Researcher: The target is an RNA polymerase sigma-70 region 4 domain-containing protein from Bacillaceae: MVQGTMSAFEYFVKQLDYQVQTLEMILSMKEEGKSVEEISEFVGVSPTEVNKARPKHLEVAKEDLNRYQRRLKRGL

The starting antibody Fv, with each chain numbered sequentially, is: VH: EVQLVESGGGLVQPGGSLRLSCAASGFTISDYRMHWVRQSPGKGLEWVARINLSYGATRYADSVKGRFTISADTSKNTAYLQMNSLRAEDTAIYYCSRSPNRSPSLFDYWGQGTLVTVSS VL: DIQMTQSPILLSASVGDRVTITCRASQDIYRFLAWYQQRTNGSPRLLIYSYYLLASGVPSRFSGSRSGTDFTLTISSLQPEDIADYYCQQLFSESSTFGAGTKVEIK

A model of the two together, with the target as the first chain:
């Protein structure tokens, strides 16, 4: 049983999903017209990170997550 | 090992004041967002206030704006809720909770709660 | 504010049953929904975040899913320790609105 190895890869995939969630929240709130301050406070990230977030970052993060989620399912 | 312990609840007349405390252990409150959430039979669970010590920001539900103040003392690892001009509809169990930064404000640990009763 | 409509209010089921609780948001909240369990005389406990991700220590019989603005909590095989109230919460807006709750009991 390789429980520890699968747990480590599962943890990695969960961290990627966390990154996607953060970007989705930031960008969705920008689309709704929320201020940088409102987004920074609600998400718990710096104003600089809010300002730097771009749709292309979310797009790349989603592609990475999808690829690694498929690998996780196959490795189970 | 994460613990949140609320205190300071009690019976108070309308218009009165109370100060709630939330003593945290097993983590450093300055690394998190700290919240107060209340629960009553009439309104269920309601978020009340939060403080983000990393960014010096406070936020309040509309129902308590101007009457309640959230604060913290990092040297005591304790958050506070000062409640002024209390009303009957403020009667509830008040929970302290935390949220990790870099995420939506989800409440991953909750204290046991402290009862506040506002009644003539 | 975003309204969270939770159903049913009361769910009676037998040990071993598959049970389903539904929560509908009044507007799009994307993936930003959490589920909490509260046992009698207890505090709320985080079960699920981002509508499908299990919190640490939560049994695998719990799962979550989404179809548009409709979110579902499922317990694949109800156990006696699952007797509790269950709440959904939207995490998309500052108000962080909760559903009214679903009481789960063993018949």
């Amino acid at each position: 049983m390789v429980q520890g190895t699968m747990s480590a890869f599962e943890y990695f995939v969960k961290q990627l999903d966390y990154q996607v969630q953060t970007l989705e929240m930031i960008l969705s709130m920008k689309e709704e017209g929320k201020s940088v301050e409102e987004i920074s406070e609600f998400v718990g990230v710096s104003p600089t990170e809010v300002n730097k977030a771009r749709p292309k970052h979310l797009e790349v993060a989603k592609e990475d997550l999808n690829r690694y989620q498929r690998r996780l399912k196959r490795g189970l | 090992e994460v613990q949140l312990v609320e205190s300071g609840g009690g019976l108070v007349q309308p218009g009165g004041s109370l100060r709630l405390s939330c003593a945290a252990s097993g983590f450093t409150i300055s690394d998190y967002r700290m919240h107060w959430v209340r629960q009553s039979p009439g309104k269920g669970l309601e978020w009340v206030a939060r403080i983000n010590l990393s960014y010096g920001a406070t936020r309040y539900a509309d129902s308590v704006k101007g009457r309640f103040t959230i604060s913290a003392d990092t040297s005591k690892n304790t958050a506070y809720l000062q409640m002024n001009s209390l009303r009957a509809e403020d009667t509830a169990i008040y929970y302290c909770s935390r949220s990790p930064n870099r995420s939506p404000s989800l409440f991953d640990y909750w204290g046991q709660g402290t009862l506040v009763t506002v009644s003539s | 504010d975003i309204q969270m409509t939770q159903s049913p209010i009361l769910l009676s089921a037998s040990v071993g049953d598959r049970v389903t609780i539904t929560c509908r948001a009044s507007q799009d909240i994307y993936r930003f929904l959490a589920w909490y369990q509260q046992r009698t005389n207890g505090s709320p406990r985080l079960l699920i975040y981002s509508y499908y991700l299990l919190a640490s220590g939560v049994p695998s019989r719990f799962s979550g899913s989404r179809s548009g603005t409709d979110f579902t909590l499922t317990i694949s095989s109800l156990q006696p320790e699952d007797i509790a109230d269950y709440y959904c919460q939207q995490l998309f807006s500052e108000s962080s609105t909760f559903g009214a709750g679903t009481k789960v009991e063993i018949k």

Modeller: Every structure and binding outcome here is predicted, not measured.

Researcher: What does heavy-chain R102->H do in CDR-H3?

Modeller: R102 has no dependable contacts, since the starting design cannot be placed reliably on the target. The variant ranks about level, and its position is just as uncertain. We keep arginine.

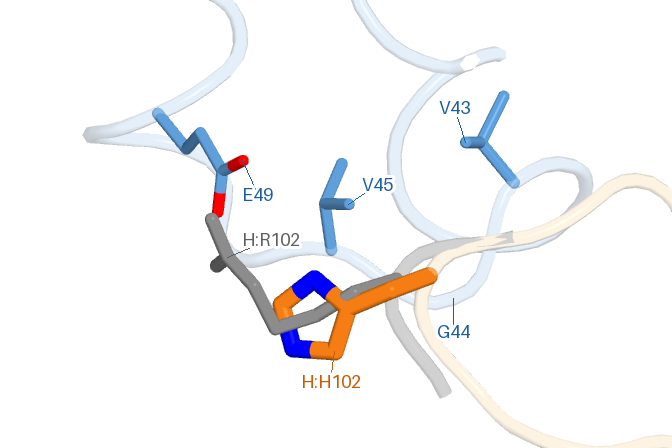
Heavy-chain R102->H near target V43, G44, V45 and E49, with the old side chain gray, the new orange and target residues blue. In every panel, a dashed line is a polar contact in that particular model; the discussion ignores those that don't recur across predictions.

Researcher: And heavy-chain R33->Q with light-chain F32->D, F92->L and S93->I?

Modeller: These CDR residues have no known partners either. The combination ranks lower and is dropped. With placement still unresolved, contacts cannot explain why.

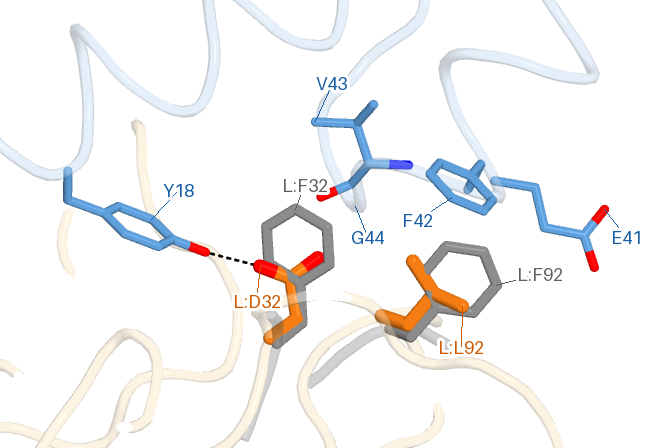
Light-chain F92->L and F32->D near target Y18, E41, F42 and V43, with the old binder laid onto the new pose.

Researcher: What about heavy-chain P104->W?

Modeller: This CDR-H3 proline also lacks defined contacts. The swap is predicted to boost binding and becomes the current lead. A clear pose emerges, with tryptophan against target T22, M25, F42 and V43, so covering that largely nonpolar patch probably anchors the loop.

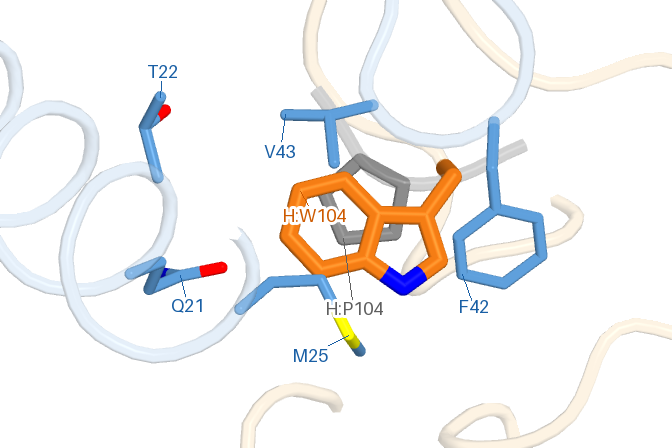
Heavy-chain P104->W beside target Q21, T22, M25, F42 and V43.

Researcher: Suppose we combine heavy-chain R33->I, R102->P and S103->K with light-chain R31->K.

Modeller: Heavy-chain R33 hydrogen-bonds to the target's F42 and V43 backbone, R102 salt-bridges target E49, and S103 touches target Y18. Light-chain R31 pairs with target D17 and E24 and lies against Q21. Binding is predicted to be far weaker, and the pose dissolves. Losing three arginine contacts at once is a plausible cause, but no single swap can be blamed.

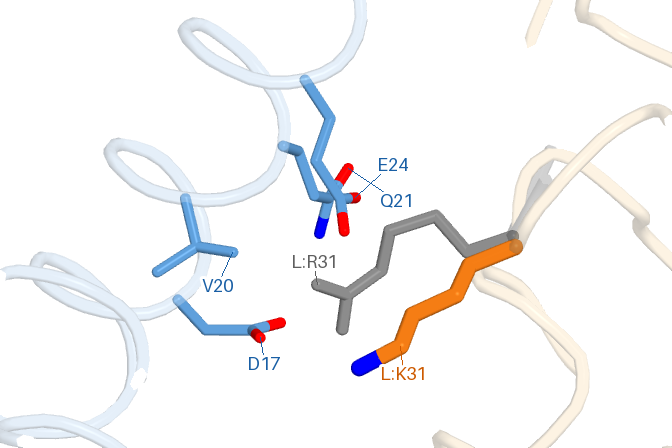
Light-chain R31->K near target D17, V20, Q21 and E24, laid onto the earlier design's pose.

Researcher: How does heavy-chain Y55->F fare?

Modeller: This CDR-H2 tyrosine rests on target S40, E41 and G44 and hydrogen-bonds to the S40 and V45 backbone. The ranking hardly moves, so tyrosine stays. Phenylalanine keeps the packing without the hydrogen bonds, suggesting the hydroxyl is dispensable.

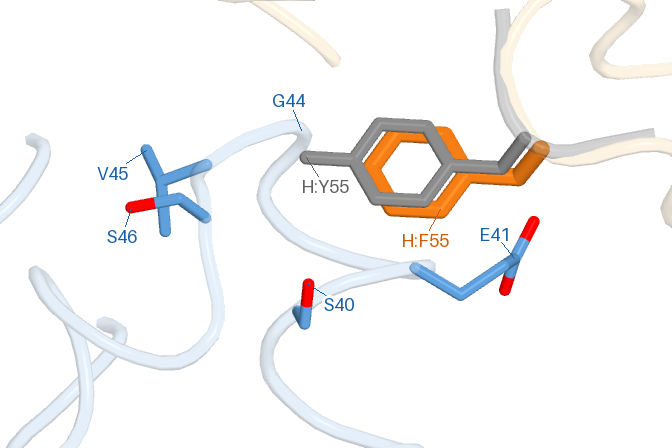
Heavy-chain Y55->F beside target S40, E41, G44, V45 and S46.

Researcher: What about heavy-chain R33->H, R50->I, Y55->E and N101->Y together?

Modeller: R33 and Y55 hold the contacts just described, R50 salt-bridges target E41 and meets F42, and N101 grazes target V43 and G44. The calculation strongly disfavors this set, and no reliable pose survives. Removing positive charge and adding an acid near target E41 may contribute.

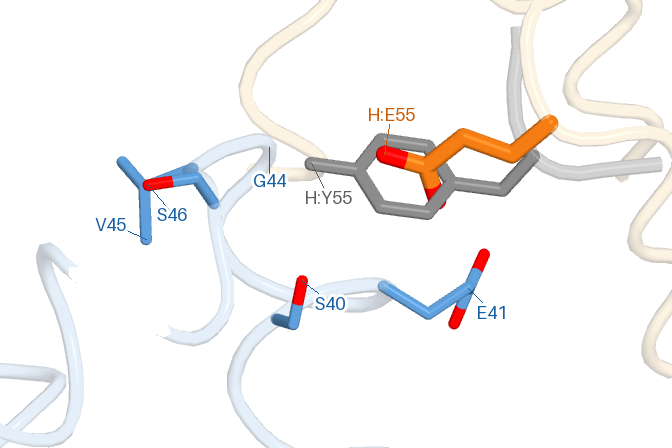
Heavy-chain Y55->E near target S40, E41, G44, V45 and S46, laid onto the earlier design's pose.

Researcher: And light-chain F32->W, in CDR-L1?

Modeller: Phenylalanine lies against target Q21 and M25. Tryptophan is expected to hurt, and the placement becomes uncertain. The larger ring may not fit against that helix.

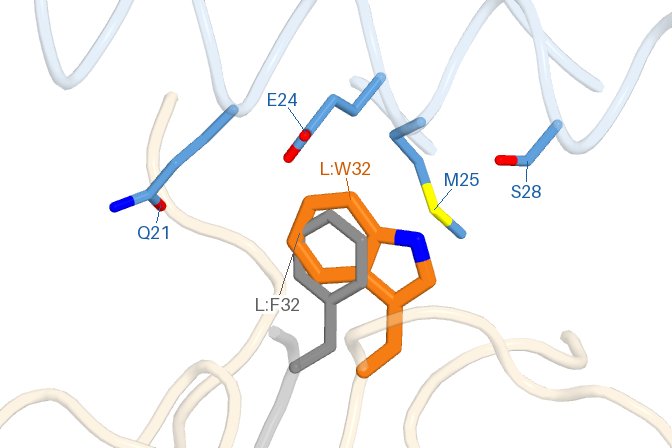
Light-chain F32->W near target Q21, E24, M25 and S28.

Researcher: How about light-chain F92->Y?

Modeller: This CDR-L3 ring touches target M25, S28 and E32. Predicted binding is essentially unchanged, and we keep phenylalanine. Tyrosine retains M25 and S28 but not E32, so the hydroxyl seems to offer no net gain.

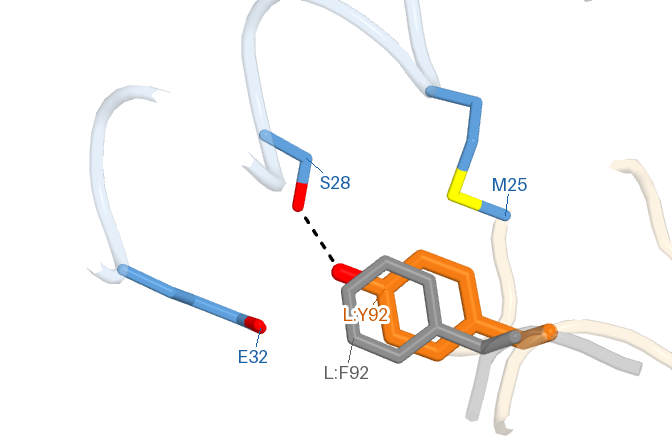
Light-chain F92->Y beside target M25, S28 and E32.

Researcher: What happens with heavy-chain A57->S, N101->S, S103->L and W104->P?

Modeller: A57 touches target E41, N101 skims V43 and G44, S103 meets Y18, and W104 covers the nonpolar patch. This variant is predicted to bind far more tightly and becomes the current lead.

S57 adds a hydrogen bond to target E41, while S101 remains peripheral. L103 spreads across target Y18, Q21 and M25 and makes a backbone-to-backbone hydrogen bond with V43. P104 keeps target M25, F42 and V43, though heavy-chain Y55 loses its hydrogen bonds and its contact with target G44. Leucine may take over some of tryptophan's anchoring, but the four effects cannot be separated.

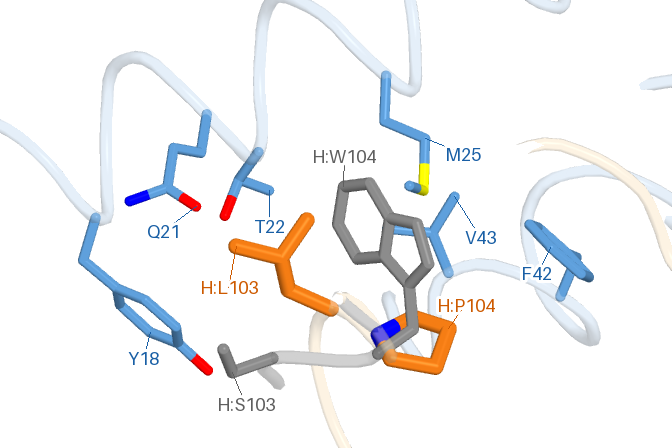
Heavy-chain W104->P and S103->L among target Y18, Q21, T22, M25, F42 and V43.

Researcher: And heavy-chain Y55->L?

Modeller: Tyrosine now rests on target S40 and E41. Leucine ranks much lower. It only brushes those residues and G44, and heavy-chain S57 and L103 each lose some packing. Since phenylalanine was tolerated earlier, a flat aromatic ring is probably what counts.

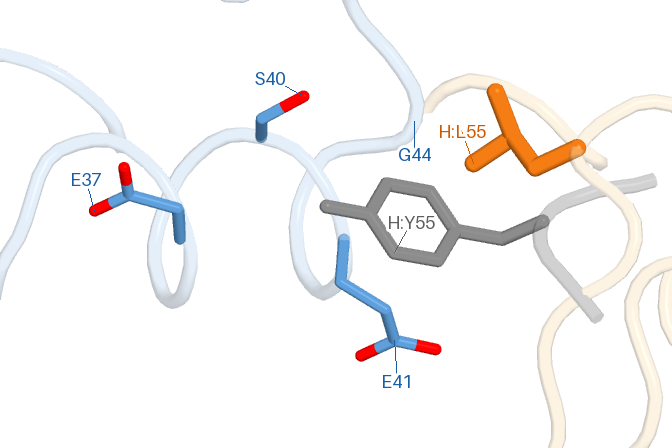
Heavy-chain Y55->L near target E37, S40, E41 and G44.

Researcher: What does heavy-chain P104->K do?

Modeller: Proline sits against target M25, F42 and V43. Lysine is predicted to diminish binding sharply, leaving no trustworthy pose. Burying a charge against these nonpolar side chains is likely costly.

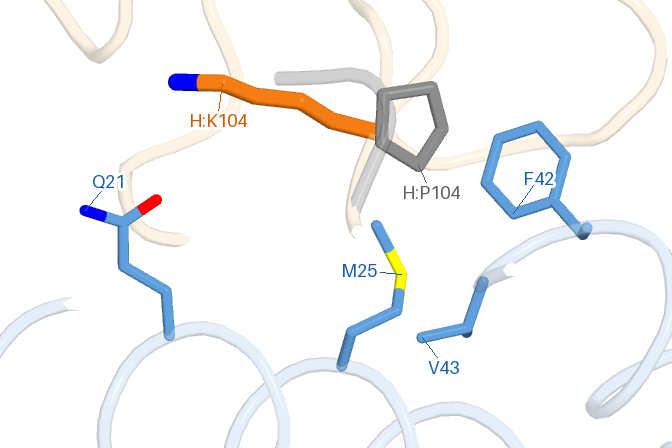
Heavy-chain P104->K near target Q21, M25, F42 and V43.

Researcher: What about light-chain Y30->K?

Modeller: This CDR-L1 tyrosine touches target S28. The calculation favors the swap, making it the current lead. Lysine lies against target E24, where positive charge may suit the acidic surroundings, although no salt bridge appears. Heavy-chain R33 and R50 also gain packing on target F42, while heavy-chain L103 loses M25 and its V43 hydrogen bond, so the cause may not be purely local.

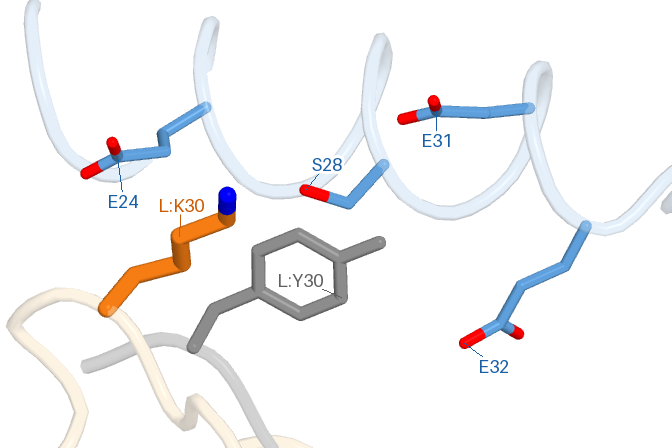
Light-chain Y30->K near target E24, S28, E31 and E32.

Researcher: And heavy-chain R102->V?

Modeller: Arginine leans on target Y18 and salt-bridges E49. With valine, predicted binding is much weaker. The Y18 contact survives, but the salt bridge goes, as does light-chain R31's bridge to target E24. The charge pair with E49 probably helps hold this pose.

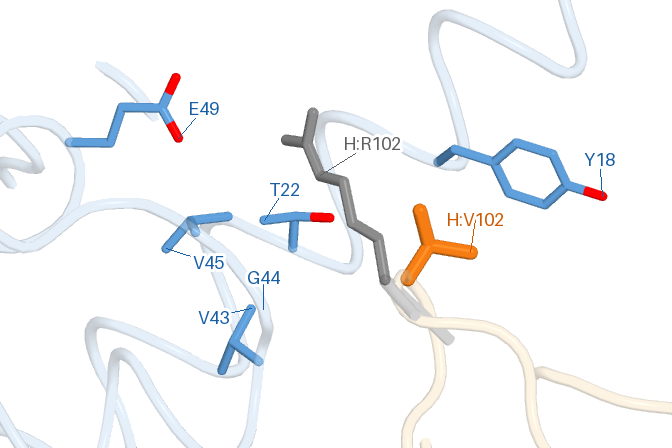
Heavy-chain R102->V near target Y18, T22, V43, G44, V45 and E49.

Researcher: How does heavy-chain L103->V compare?

Modeller: Leucine's contact in the current lead is target Y18. The two rank about equally, and leucine stays. Valine reaches Y18 too, so a smaller hydrophobic side chain seems sufficient.

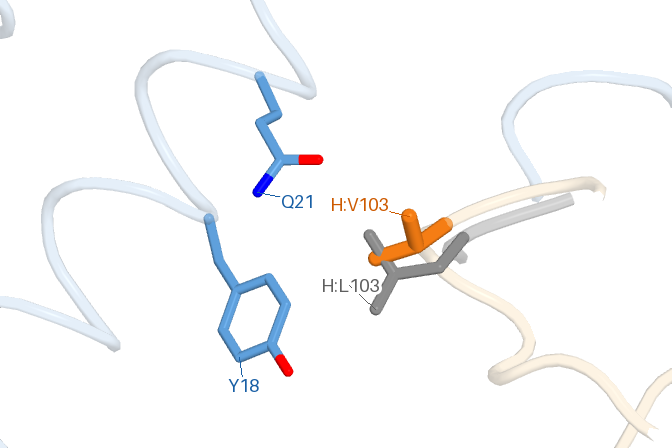
Heavy-chain L103->V beside target Y18 and Q21.

Researcher: Suppose we make heavy-chain Y55->G, S57->A and L103->G with light-chain S95->T.

Modeller: Y55 rests on target S40 and E41 and hydrogen-bonds to the E37 backbone. S57 bonds to target E41, L103 touches Y18, and S95 has no lasting partner. The set is expected to hurt badly. G55 loses contact, A57 touches E41 without bonding, G103 makes only a backbone bond to V43, and T95 stays unengaged. Stripping these side chains likely costs packing, though their individual shares are unknown.

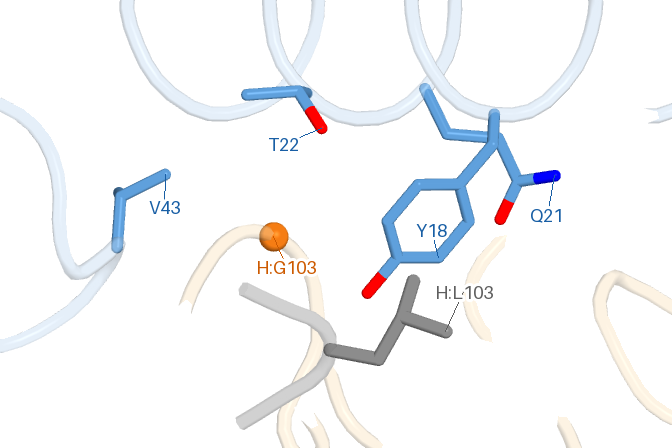
Heavy-chain L103->G near target Y18, Q21, T22 and V43.

Researcher: What about heavy-chain R102->I?

Modeller: The arginine's partners are again target Y18 and E49. Isoleucine ranks far lower. Like valine, it keeps Y18 but cannot pair with E49, and light-chain E94 now sits near the like-charged target E38. Extra hydrophobic bulk apparently cannot replace the charge. Histidine's neutral result says little here, since it came before any defined pose.

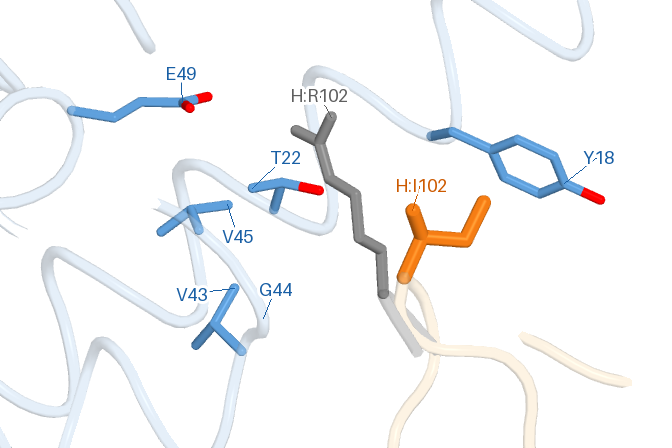
Heavy-chain R102->I near target Y18, T22, V43, G44, V45 and E49.

Researcher: And heavy-chain P104->F?

Modeller: Proline now touches only target F42. Phenylalanine is predicted to bind more tightly and becomes the current lead. It meets the same residue, perhaps with better ring-to-ring packing. Nearby, heavy-chain S105 gains a hydrogen bond to target Q21 and heavy-chain R102 reaches V45, though other contacts with E41 and F42 are lost.

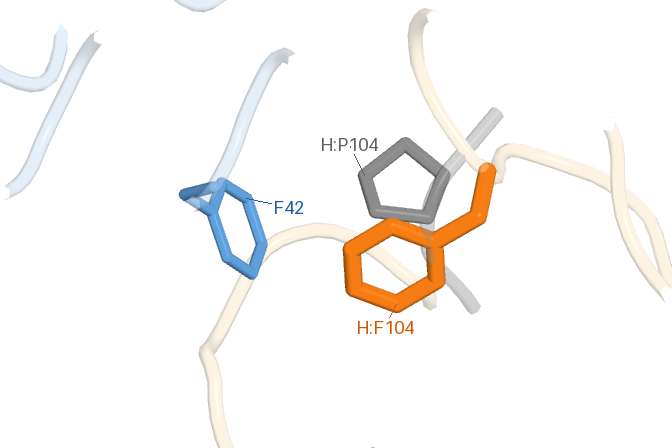
Heavy-chain P104->F beside target F42.

Researcher: Which design comes out best overall?

Modeller: That one, which carries heavy-chain A57->S, N101->S, S103->L and P104->F with light-chain Y30->K. It ranks far above the start and has a confidently predicted interface: VH: EVQLVESGGGLVQPGGSLRLSCAASGFTISDYRMHWVRQSPGKGLEWVARINLSYGSTRYADSVKGRFTISADTSKNTAYLQMNSLRAEDTAIYYCSRSPSRLFSLFDYWGQGTLVTVSS VL: DIQMTQSPILLSASVGDRVTITCRASQDIKRFLAWYQQRTNGSPRLLIYSYYLLASGVPSRFSGSRSGTDFTLTISSLQPEDIADYYCQQLFSESSTFGAGTKVEIK

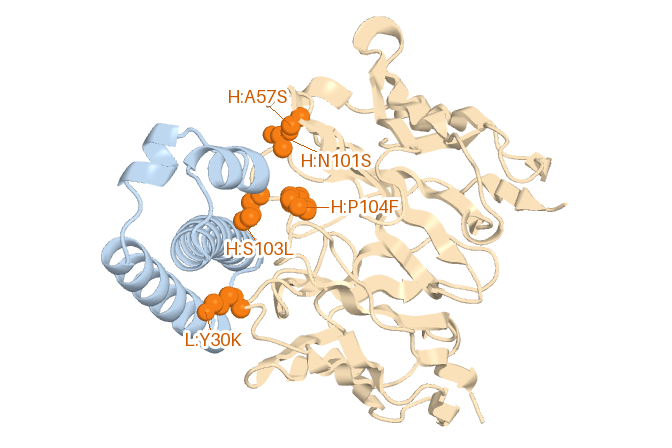
The whole final complex, with the target pale blue, the binder pale orange and side chains that differ from the start as orange spheres.

Researcher: So what does this target want from a binder?

Modeller: The predictions favor a nonpolar center ringed by partners for the target's acids. On the heavy chain, that means phenylalanine at 104 against target F42, leucine or valine at 103 against Y18, and an aromatic ring at 55 over S40 and E41. Light-chain F32 and an aromatic at 92 cover target M25.

Around them, the calculation favors heavy-chain R102 for target E49 and light-chain K30 near E24. In the modelled complex, heavy-chain R50, S57 and R59 engage target E41, heavy-chain R33 bonds to the F42 and V43 backbone, and light-chain R31 bridges D17 and E24, although no trial isolates those contacts.

The predictions argue against lysine at heavy-chain 104, aliphatic replacements for heavy-chain R102, losing the ring at heavy-chain 55, and enlarging light-chain F32 to tryptophan.